# Reading an Antibody Interface on an ABC Transporter

A tyrosine on a helix marks this site on an ABC transporter from Rhodobacterales, and both chains of the starting antibody Fv lean against it.

Target sequence: MTVINSRRLFLASSLGAVFWPKLMVASEKDVATQIVYLAVHEINQIINSGNTEEQMLKSFEGVFNEYADVPTIAKYALGRDARTASATQLKDYTKAFSAYFATKYGRRFREFIGGRIEIVKVAKVKKYYSVNTIAHMPAYEPFEVDFLVSEQSGQPLVFNLIIEGVNMLLVERQEIGALLDRNSGKIDALIRELKTL

Starting design: VH: EVHLVESGGALVKPGGSLKLSCAASGFTLSGALASWVRQTPDKRLEWVATIISGDSIKYYPDSVKGQFTISRDNAKNTLYLQMSSLKSEDTAMYYCSIRKYFGMPYWGQGTSVTVSS VL: DVLMTQTPLSLPVSLGDQASISCKSSQSWLYSNGKKVLEWYLQKPGQSPKLLVYKASSRVSGVPDRFSGSGSGTDFTLKISRVEAEDLGTYYCFQNVLANPAFGGGTKLEIK

Folding the sequences together gives this model.
């Protein structure tokens, strides 16, 4: 399908005007597949770059911020305490969470040098798409990673991973909850601790 | 060293069928994005099929959809293009092109298909 | 299907000249303003195409810095600052989108 930037905007191309280039129309399934394919390729380039660990971790944060719905993920991880956070606290927490997440998972990605991630299938699940992959690592048995992709933010973004059946969004919620409890429920203290981890 | 070797190109009559092969060595085809690209006599490059790992993810342009089928055999490390109902406009050099998740694409040297009465 | 239009179709040069090749897409890929999927290839006579530039502006290892790619949206450009004999051949832009990959029509870089 070569057409139309949205179901809503037939009106924009009225009489006698120079036509604007149209946005590419692709199925939600194909877009989800493409986003995961790009993210996986950028991750593979980072882990095999030969760059320093610091450069690799910064690059992983860039990938996370580009392909994932970081504000939604971070807010979910904060749980019900997100309701009492100010807009400034939420913004600062989200930024700290992004760096924390990238450091935590980026350090593990060094273990994957020489590995690859293979897309196996894509399926619609409720209101989102699951991009099922197999991770092949030199020192490990292959394992499943499902990338969950949604357009509910207004663009196609990864909002969760399911690793061998384990919901990583729930894992992060439990870990952030534990960190918040250690800081007596104070979000500013949580933010400061995330920056040290 | 990575090598891709296409084979199966031939002279066929309109309406005929061919199956092209691309044998890969020096890397594992499993986990790679694999494509067939043809170059027509006027030197235009046209993508005609892609397969991502797994049999359920295949893409074709409208021009060959229903006419061409991409497949692979991971045990033989070989990519295939099944072509049917061939027409004169399918005359081209057919390349396989394969990308690893890490590297740049690899191309074979091509196999020639001529569709003529 | 996406139409990728390259201009010029033929680009005669003298060695040492600057060369500029335009690639225009009939549609913009929504994500990353098209940059992440835009590639440039060089095909020399008797050879298969070789990737020179990916992500619109990133040179493949070993590609000289006289090659520079730029652009976004639907408009992309490949420039060669000083053409050398090894640069002669046909250049193709390519939109590397899984469901709708498309090549440009080619630009033949040749000696005047």
């Amino acid at each position: 399908m070569t057409v139309i930037n949205s179901r809503r905007l037939f009106l924009a191309s009225s009489l006698g005007a120079v036509f604007w280039p149209k946005l590419m129309v692709a199925s939600e399934k194909d877009v989800a597949t493409q986003i995961v394919y790009l993210a996986v390729h950028e991750i593979n380039q980072i882990i095999n770059s030969g760059n320093t660990e610091e450069q690799m971790l910064k690059s992983f944060e860039g990938v996370f911020n580009e392909y994932a719905d970081v504000p939604t993920i971070a807010k979910y991880a904060l749980g019900r305490d997100a309701r009492t956070a100010s807009a400034t606290q939420l913004k600062d927490y989200t930024k700290a969470f992004s760096a924390y997440f990238a450091t935590k998972y980026g350090r593990r990605f060094r273990e994957f040098i020489g590995g690859r991630i293979e897309i196996v299938k894509v399926a619609k699940v409720k209101k989102y798409y699951s991009v099922n992959t197999i991770a092949h690592m030199p020192a490990y048995e292959p394992f499943e990673v499902d990338f969950l992709v949604s357009e509910q933010s207004g663009q196609p973004l990864v909002f969760n991973l399911i690793i061998e059946g384990v919901n990583m969004l729930l894992v992060e919620r439990q870990e952030i909850g534990a960190l918040l409890d250690r800081n007596s429920g104070k979000i500013d203290a949580l933010i400061r601790e995330l920056k040290t981890l | 060293e990575v090598h891709l070797v296409e084979s199966g190109g031939a002279l066929v009559k309109p309406g005929g069928s061919l199956k092209l092969s691309c044998a890969a060595s020096g890397f594992t085809l499993s986990g790679a994005l694999a494509s067939w690209v043809r170059q027509t006599p006027d030197k235009r490059l046209e993508w005609v099929a892609t397969i991502i790992s797994g049999d359920s993810i295949k893409y074709y342009p409208d021009s060959v959809k229903g006419q061409f089928t991409i497949s692979r055999d991971n045990a033989k490390n070989t990519l295939y293009l099944q072509m049917s109902s061939l027409k004169s406009e399918d005359t081209a050099m057919y390349y396989c092109s394969i990308r690893k998740y890490f590297g740049m694409p690899y191309w074979g040297q091509g196999t020639s298909v001529t569709v003529s009465s | 299907d996406v139409l990728m239009t390259q201009t010029p179709l033929s680009l005669p040069v003298s060695l040492g000249d600057q060369a500029s090749i335009s690639c225009k897409s009939s549609q913009s890929w929504l994500y990353s303003n098209g940059k992440k999927v835009l590639e440039w290839y060089l095909q020399k006579p008797g050879q298969s195409p070789k990737l020179l530039v990916y992500k619109a502006s990133s040179r493949v290892s070993g590609v000289p810095d006289r090659f520079s790619g730029s652009g976004s949206g639907t408009d992309f450009t490949l420039k060669i600052s000083r053409v050398e004999a090894e640069d002669l051949g046909t250049y193709y832009c390519f939109q590397n989108v899984l469901a709708n990959p498309a090549f440009g029509g080619g630009t033949k870089l040749e000696i005047k």

That tyrosine is Y37. Binder residues are marked HC (heavy chain) or LC (light chain), and unmarked residues are the target's. Numbering runs sequentially along each chain. Each step tests a substitution on the template, meaning the best design so far. However plausible they look, all structures and binding effects here are computed rather than measured.

## Step 1: LC W29->L

LC W29, in CDR-L1, rests against M24, V31 and Q34. How does affinity change with leucine?

Prediction: Modelled affinity falls steeply, and no reliable binding pose emerges. Leucine probably cannot cover the surface that the broad indole ring does.

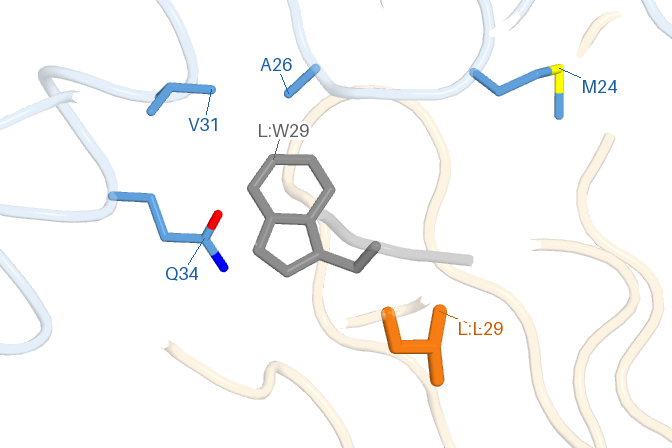
LC W29->L beside M24, V31 and Q34, with the old side chain gray, the new one orange and target residues blue. Throughout, dashed lines are the polar contacts of just the one model drawn; the discussion ignores those that don't recur across predictions.

## Step 2: HC L33->Y

HC L33, in CDR-H1, lies against Y37. What is the call on tyrosine: keep, cut or indifferent?

Prediction: Indifferent; computed binding is flat, so the template stays. Tyrosine also meets Y37, and its ring apparently adds little.

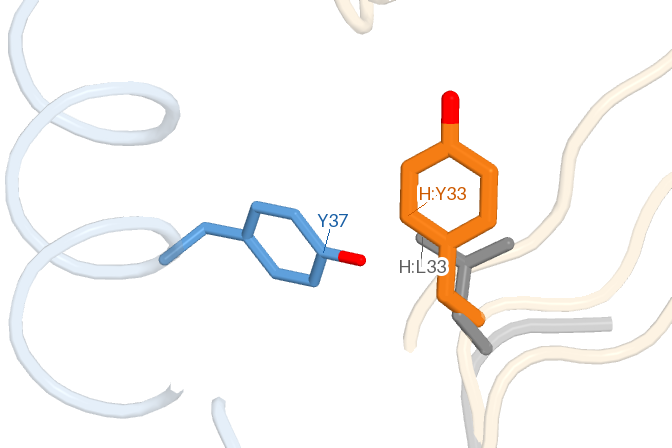
HC L33->Y beside Y37.

## Step 3: HC L33->K

Were lysine to replace that same leucine against Y37, how would the binder fare?

Prediction: Likely on par with the template, which stays. Lysine keeps the Y37 contact, perhaps through its hydrocarbon stem. The pose shifts, with gains and losses that may cancel: HC F102 reaches L38, for example, while LC W29 leaves M24.

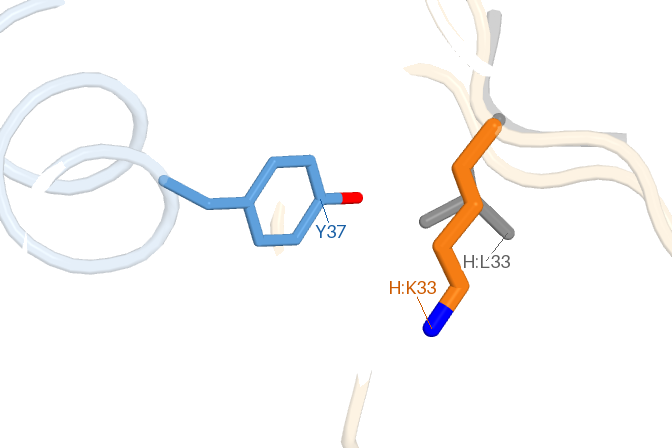
HC L33->K beside Y37, with the old binder overlaid on the new pose.

## Step 4: HC Y59->H

HC Y59, in CDR-H2, presses against D30. Does the histidine variant lose affinity?

Prediction: Yes, predicted affinity is lost. Histidine only grazes D30, suggesting that the smaller ring lacks the reach.

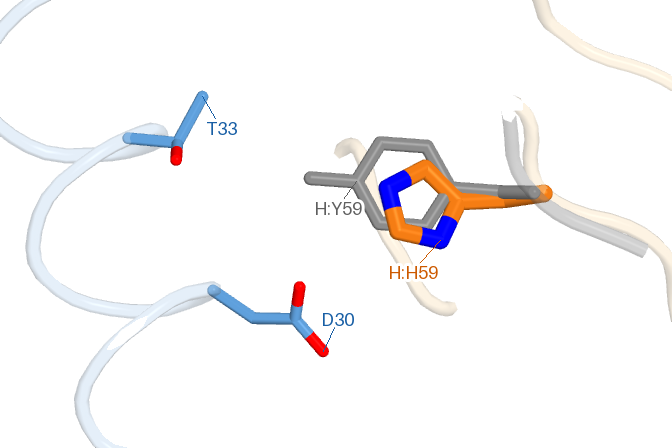
HC Y59->H near D30 and T33.

## Step 5: LC L98->F

LC L98, in CDR-L3, nestles among T33, Q34 and Y37, and its backbone hydrogen-bonds to Q34. What does phenylalanine do to affinity?

Prediction: Computed affinity holds steady, and the template is unchanged. The T33 contact goes, but those with Q34 and Y37 persist, which seems to be enough.

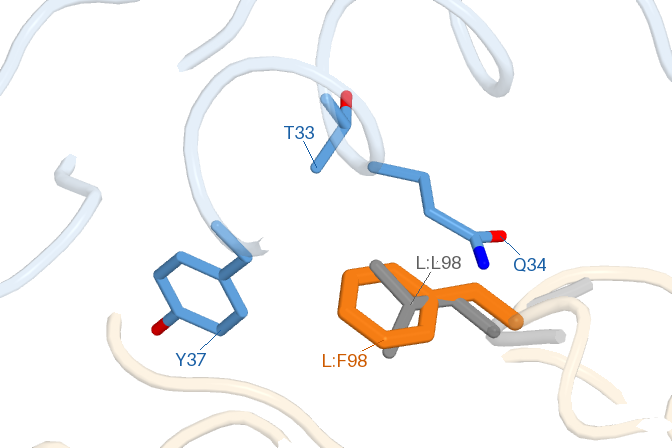
LC L98->F among T33, Q34 and Y37.

## Step 6: LC K55->Y

LC K55, in CDR-L2, only brushes E42 and Q45. Is tyrosine a keep, a cut or a matter of indifference?

Prediction: Keep; modelled binding improves, and this becomes the template. Tyrosine lies against H41 and hydrogen-bonds to E42, which is probably worth more than a flexible charge loosely nearby.

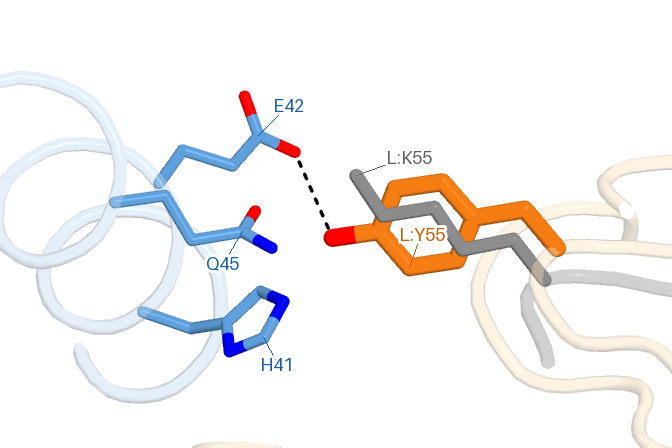
LC K55->Y near H41, E42 and Q45.

## Step 7: HC G54->S

HC G54, in CDR-H2, scarcely reaches V120. How would serine compare with the template?

Prediction: Binding is expected to be about equal, so glycine stays. Serine finds no lasting target contact.

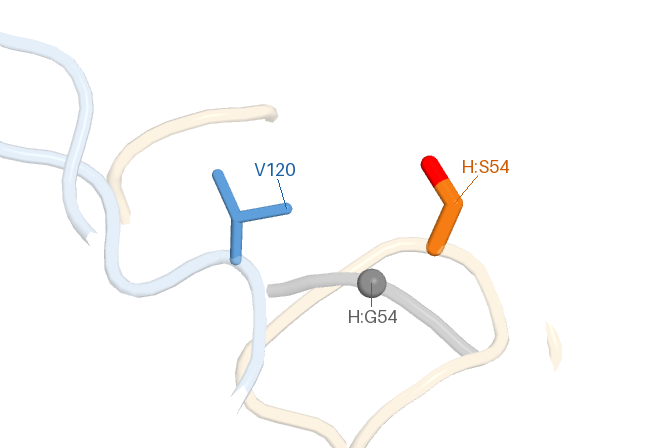
HC G54->S near V120.

## Step 8: LC N96->Y

LC N96, in CDR-L3, hydrogen-bonds to Y37 and, through its backbone, to Q34. Does tyrosine cost affinity?

Prediction: Yes, the predicted loss is large, and the binder cannot be placed with confidence. The bulky ring may crowd a spot that suits a compact amide.

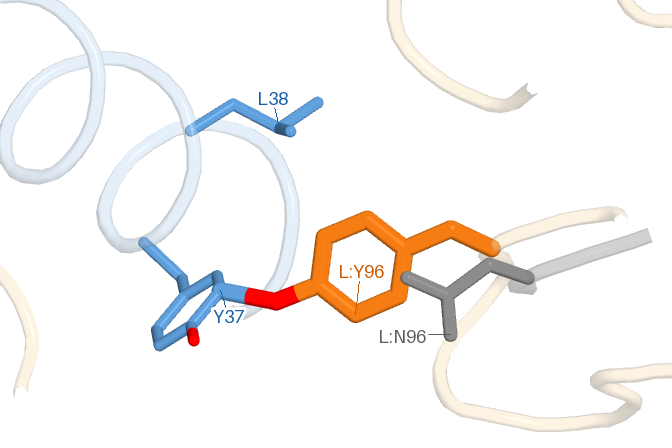
LC N96->Y near Y37 and L38.

## Step 9: HC G103->I

HC G103, in CDR-H3, lightly touches H41. Which way does affinity move with isoleucine?

Prediction: Modelled affinity hardly moves, and the template stays. Isoleucine merely skims H41 and Q45, while HC F102 loses its packing against H41. The added bulk seems to bring no net benefit.

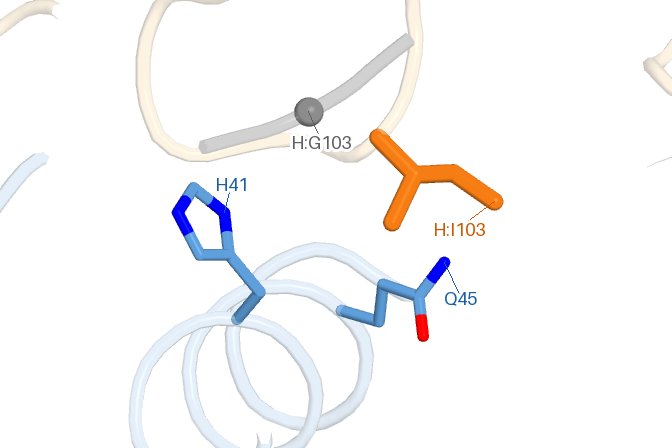
HC G103->I near H41 and Q45.

## Step 10: LC L98->Y

In the current template, LC L98 contacts Q34 and Y37. Tyrosine here: keep, cut or indifferent?

Prediction: Cut; computed binding worsens greatly. Tyrosine retains Q34 and hydrogen-bonds to T33, but it leaves Y37, and LC N96 loses its bond to Y37 too. Since phenylalanine is tolerated on the earlier template, the hydroxyl may be what draws the ring away.

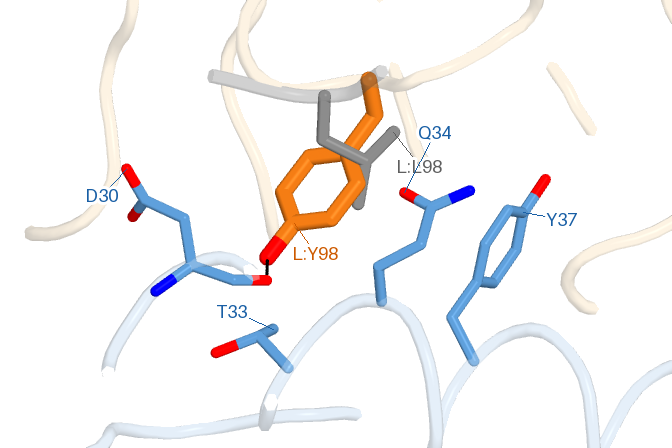
LC L98->Y among D30, T33, Q34 and Y37.

## Step 11: HC A34->S

HC A34, in CDR-H1, has no consistent target contact. Were it serine, how would the binder fare?

Prediction: Binding is expected to be better, and this becomes the template. Serine has no consistent contact either, and LC S28 loses a backbone hydrogen bond with K22. The contacts do not explain the gain.

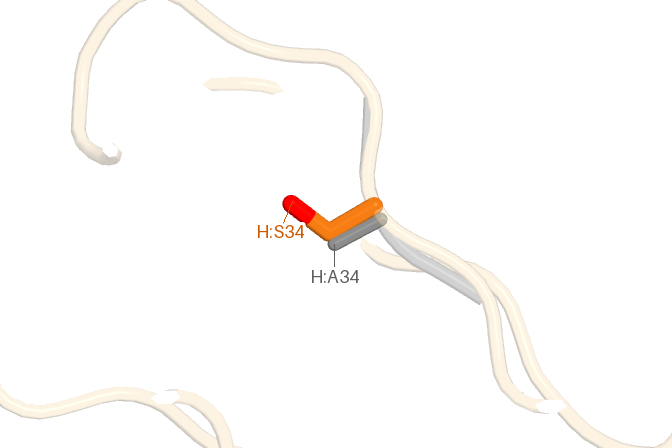
HC A34->S, with no target residue close enough to draw.

## Step 12: LC L30->E

LC L30, in CDR-L1, touches L23 in the starting design but has no stable partner in this template. Does the glutamate variant lose affinity?

Prediction: Yes, modelled affinity drops sharply. Glutamate finds no partner either, and the pose shifts. Despite new contacts elsewhere, LC W29 leaves Q34, LC Y31 leaves Q155 and HC I52 leaves I119. The charge may disturb the fit indirectly.

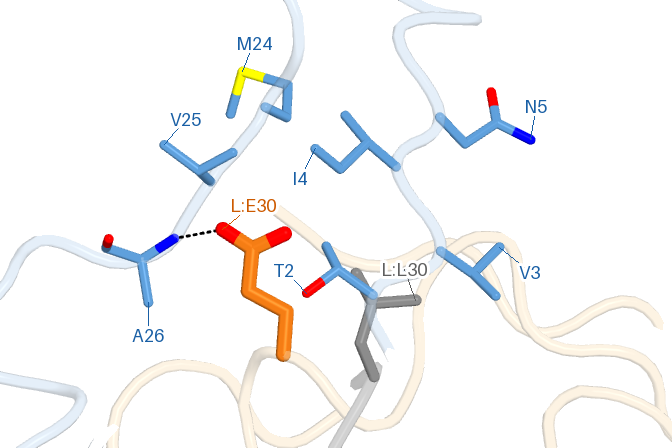
LC L30->E near T2 to N5 and M24 to A26.

## Step 13: LC L98->S

LC L98 still sits against Q34 and Y37. How does affinity respond to serine?

Prediction: Computed affinity plunges, with no dependable pose. Serine is probably too small and polar to supply the packing that leucine or phenylalanine offers.

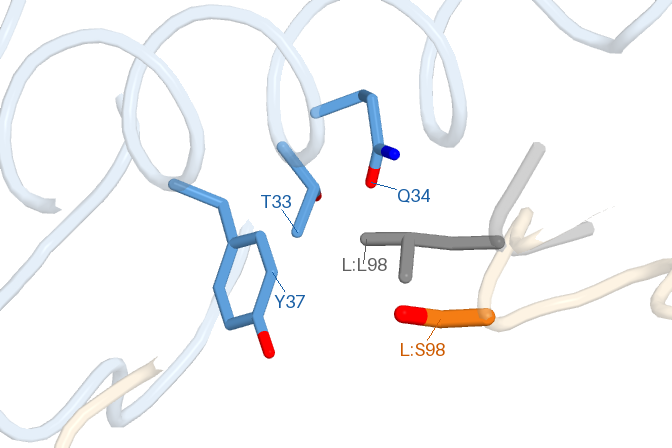
LC L98->S near T33, Q34 and Y37.

## Step 14: HC L33->R

HC L33 continues to rest on Y37. What is the call on arginine: keep, cut or indifferent?

Prediction: Cut; predicted binding is much weaker. Arginine still meets Y37 and some contacts form elsewhere, but HC Y59 releases D30 and HC I52 releases I119. Lysine is tolerated on the earlier template, so the broad guanidinium group is a likelier cause than charge alone.

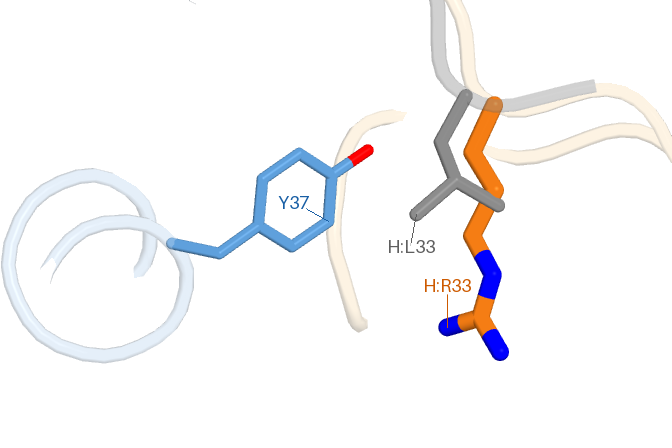
HC L33->R beside Y37.

## Step 15: LC Y54->E

LC Y54, a framework residue, makes glancing contact with Q45. How would glutamate fare against the template?

Prediction: Likely on par, so it is not carried forward. Glutamate hydrogen-bonds to H41 and Q45, but the cost of stripping water from its charge may offset those bonds.

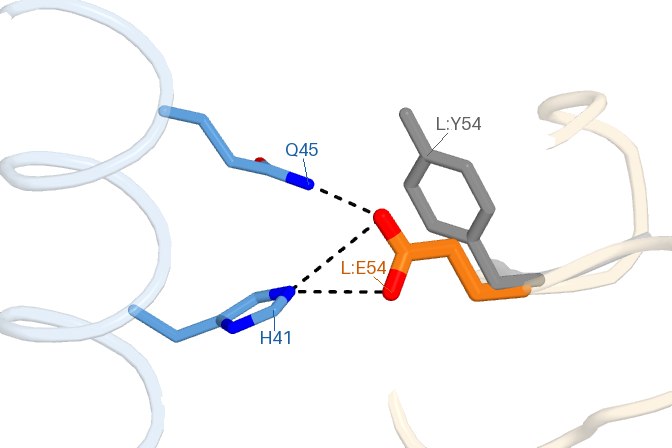
LC Y54->E near H41 and Q45.

## Step 16: HC G103->R

HC G103 still only grazes H41. Is affinity lost with arginine?

Prediction: Yes, the computed loss is severe. Arginine lies against H41 and Q45 and hydrogen-bonds to both, yet the pose shifts. LC Y55 loses its packing against E42, and LC Y31 leaves Q155. Isoleucine is tolerated, so arginine's length or charge may be what unseats the binder.

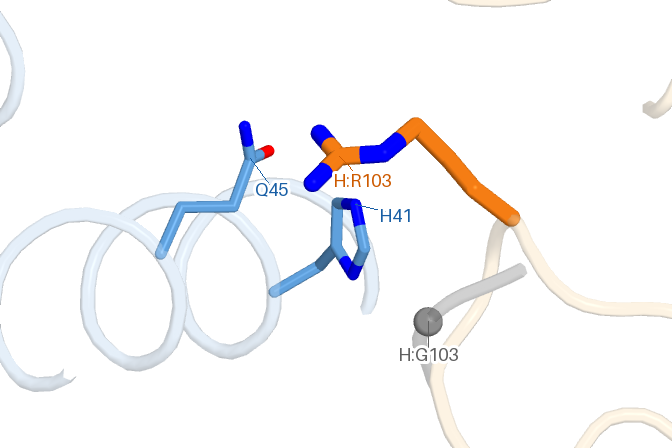
HC G103->R near H41 and Q45.

## The resulting design

The best design carries LC K55->Y and HC A34->S. It is predicted to bind far better than the start, and its interface is modelled with confidence.

Final design: VH: EVHLVESGGALVKPGGSLKLSCAASGFTLSGALSSWVRQTPDKRLEWVATIISGDSIKYYPDSVKGQFTISRDNAKNTLYLQMSSLKSEDTAMYYCSIRKYFGMPYWGQGTSVTVSS VL: DVLMTQTPLSLPVSLGDQASISCKSSQSWLYSNGKKVLEWYLQKPGQSPKLLVYYASSRVSGVPDRFSGSGSGTDFTLKISRVEAEDLGTYYCFQNVLANPAFGGGTKLEIK

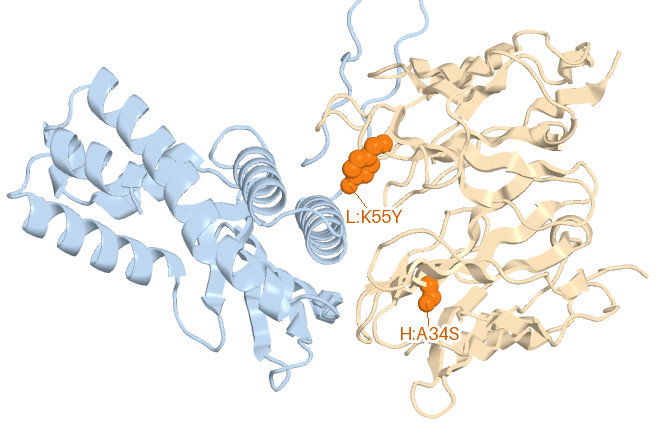
The whole final complex, with the target pale blue, the binder pale orange, and the side chains from LC K55->Y and HC A34->S as orange spheres.

## What this target wants

The predictions favor a binder that follows the helix from D30 to Q45. At one end, they prefer large aromatics: HC Y59 on D30, and LC W29 on V31 and Q34. Around Y37, they favor a compact hydrogen-bonding side chain at LC 96 and leucine or phenylalanine at LC 98, while HC 33 accepts leucine, tyrosine or lysine. Farther along, they reward tyrosine at LC 55 against H41 and E42. Serine at HC 34 also helps, for reasons that remain unclear.

The final model also has HC F102 spanning the helix and the strand at E118 and I119, and LC K36 forming salt bridges with E42 and E66, though no step tests either.

The predictions disfavor smaller side chains at LC 29 and HC 59, tyrosine at LC 96, serine or tyrosine at LC 98, glutamate at LC 30, and arginine at HC 33 or HC 103. They favor new hydrogen bonds only where the rest of the interface stays in place.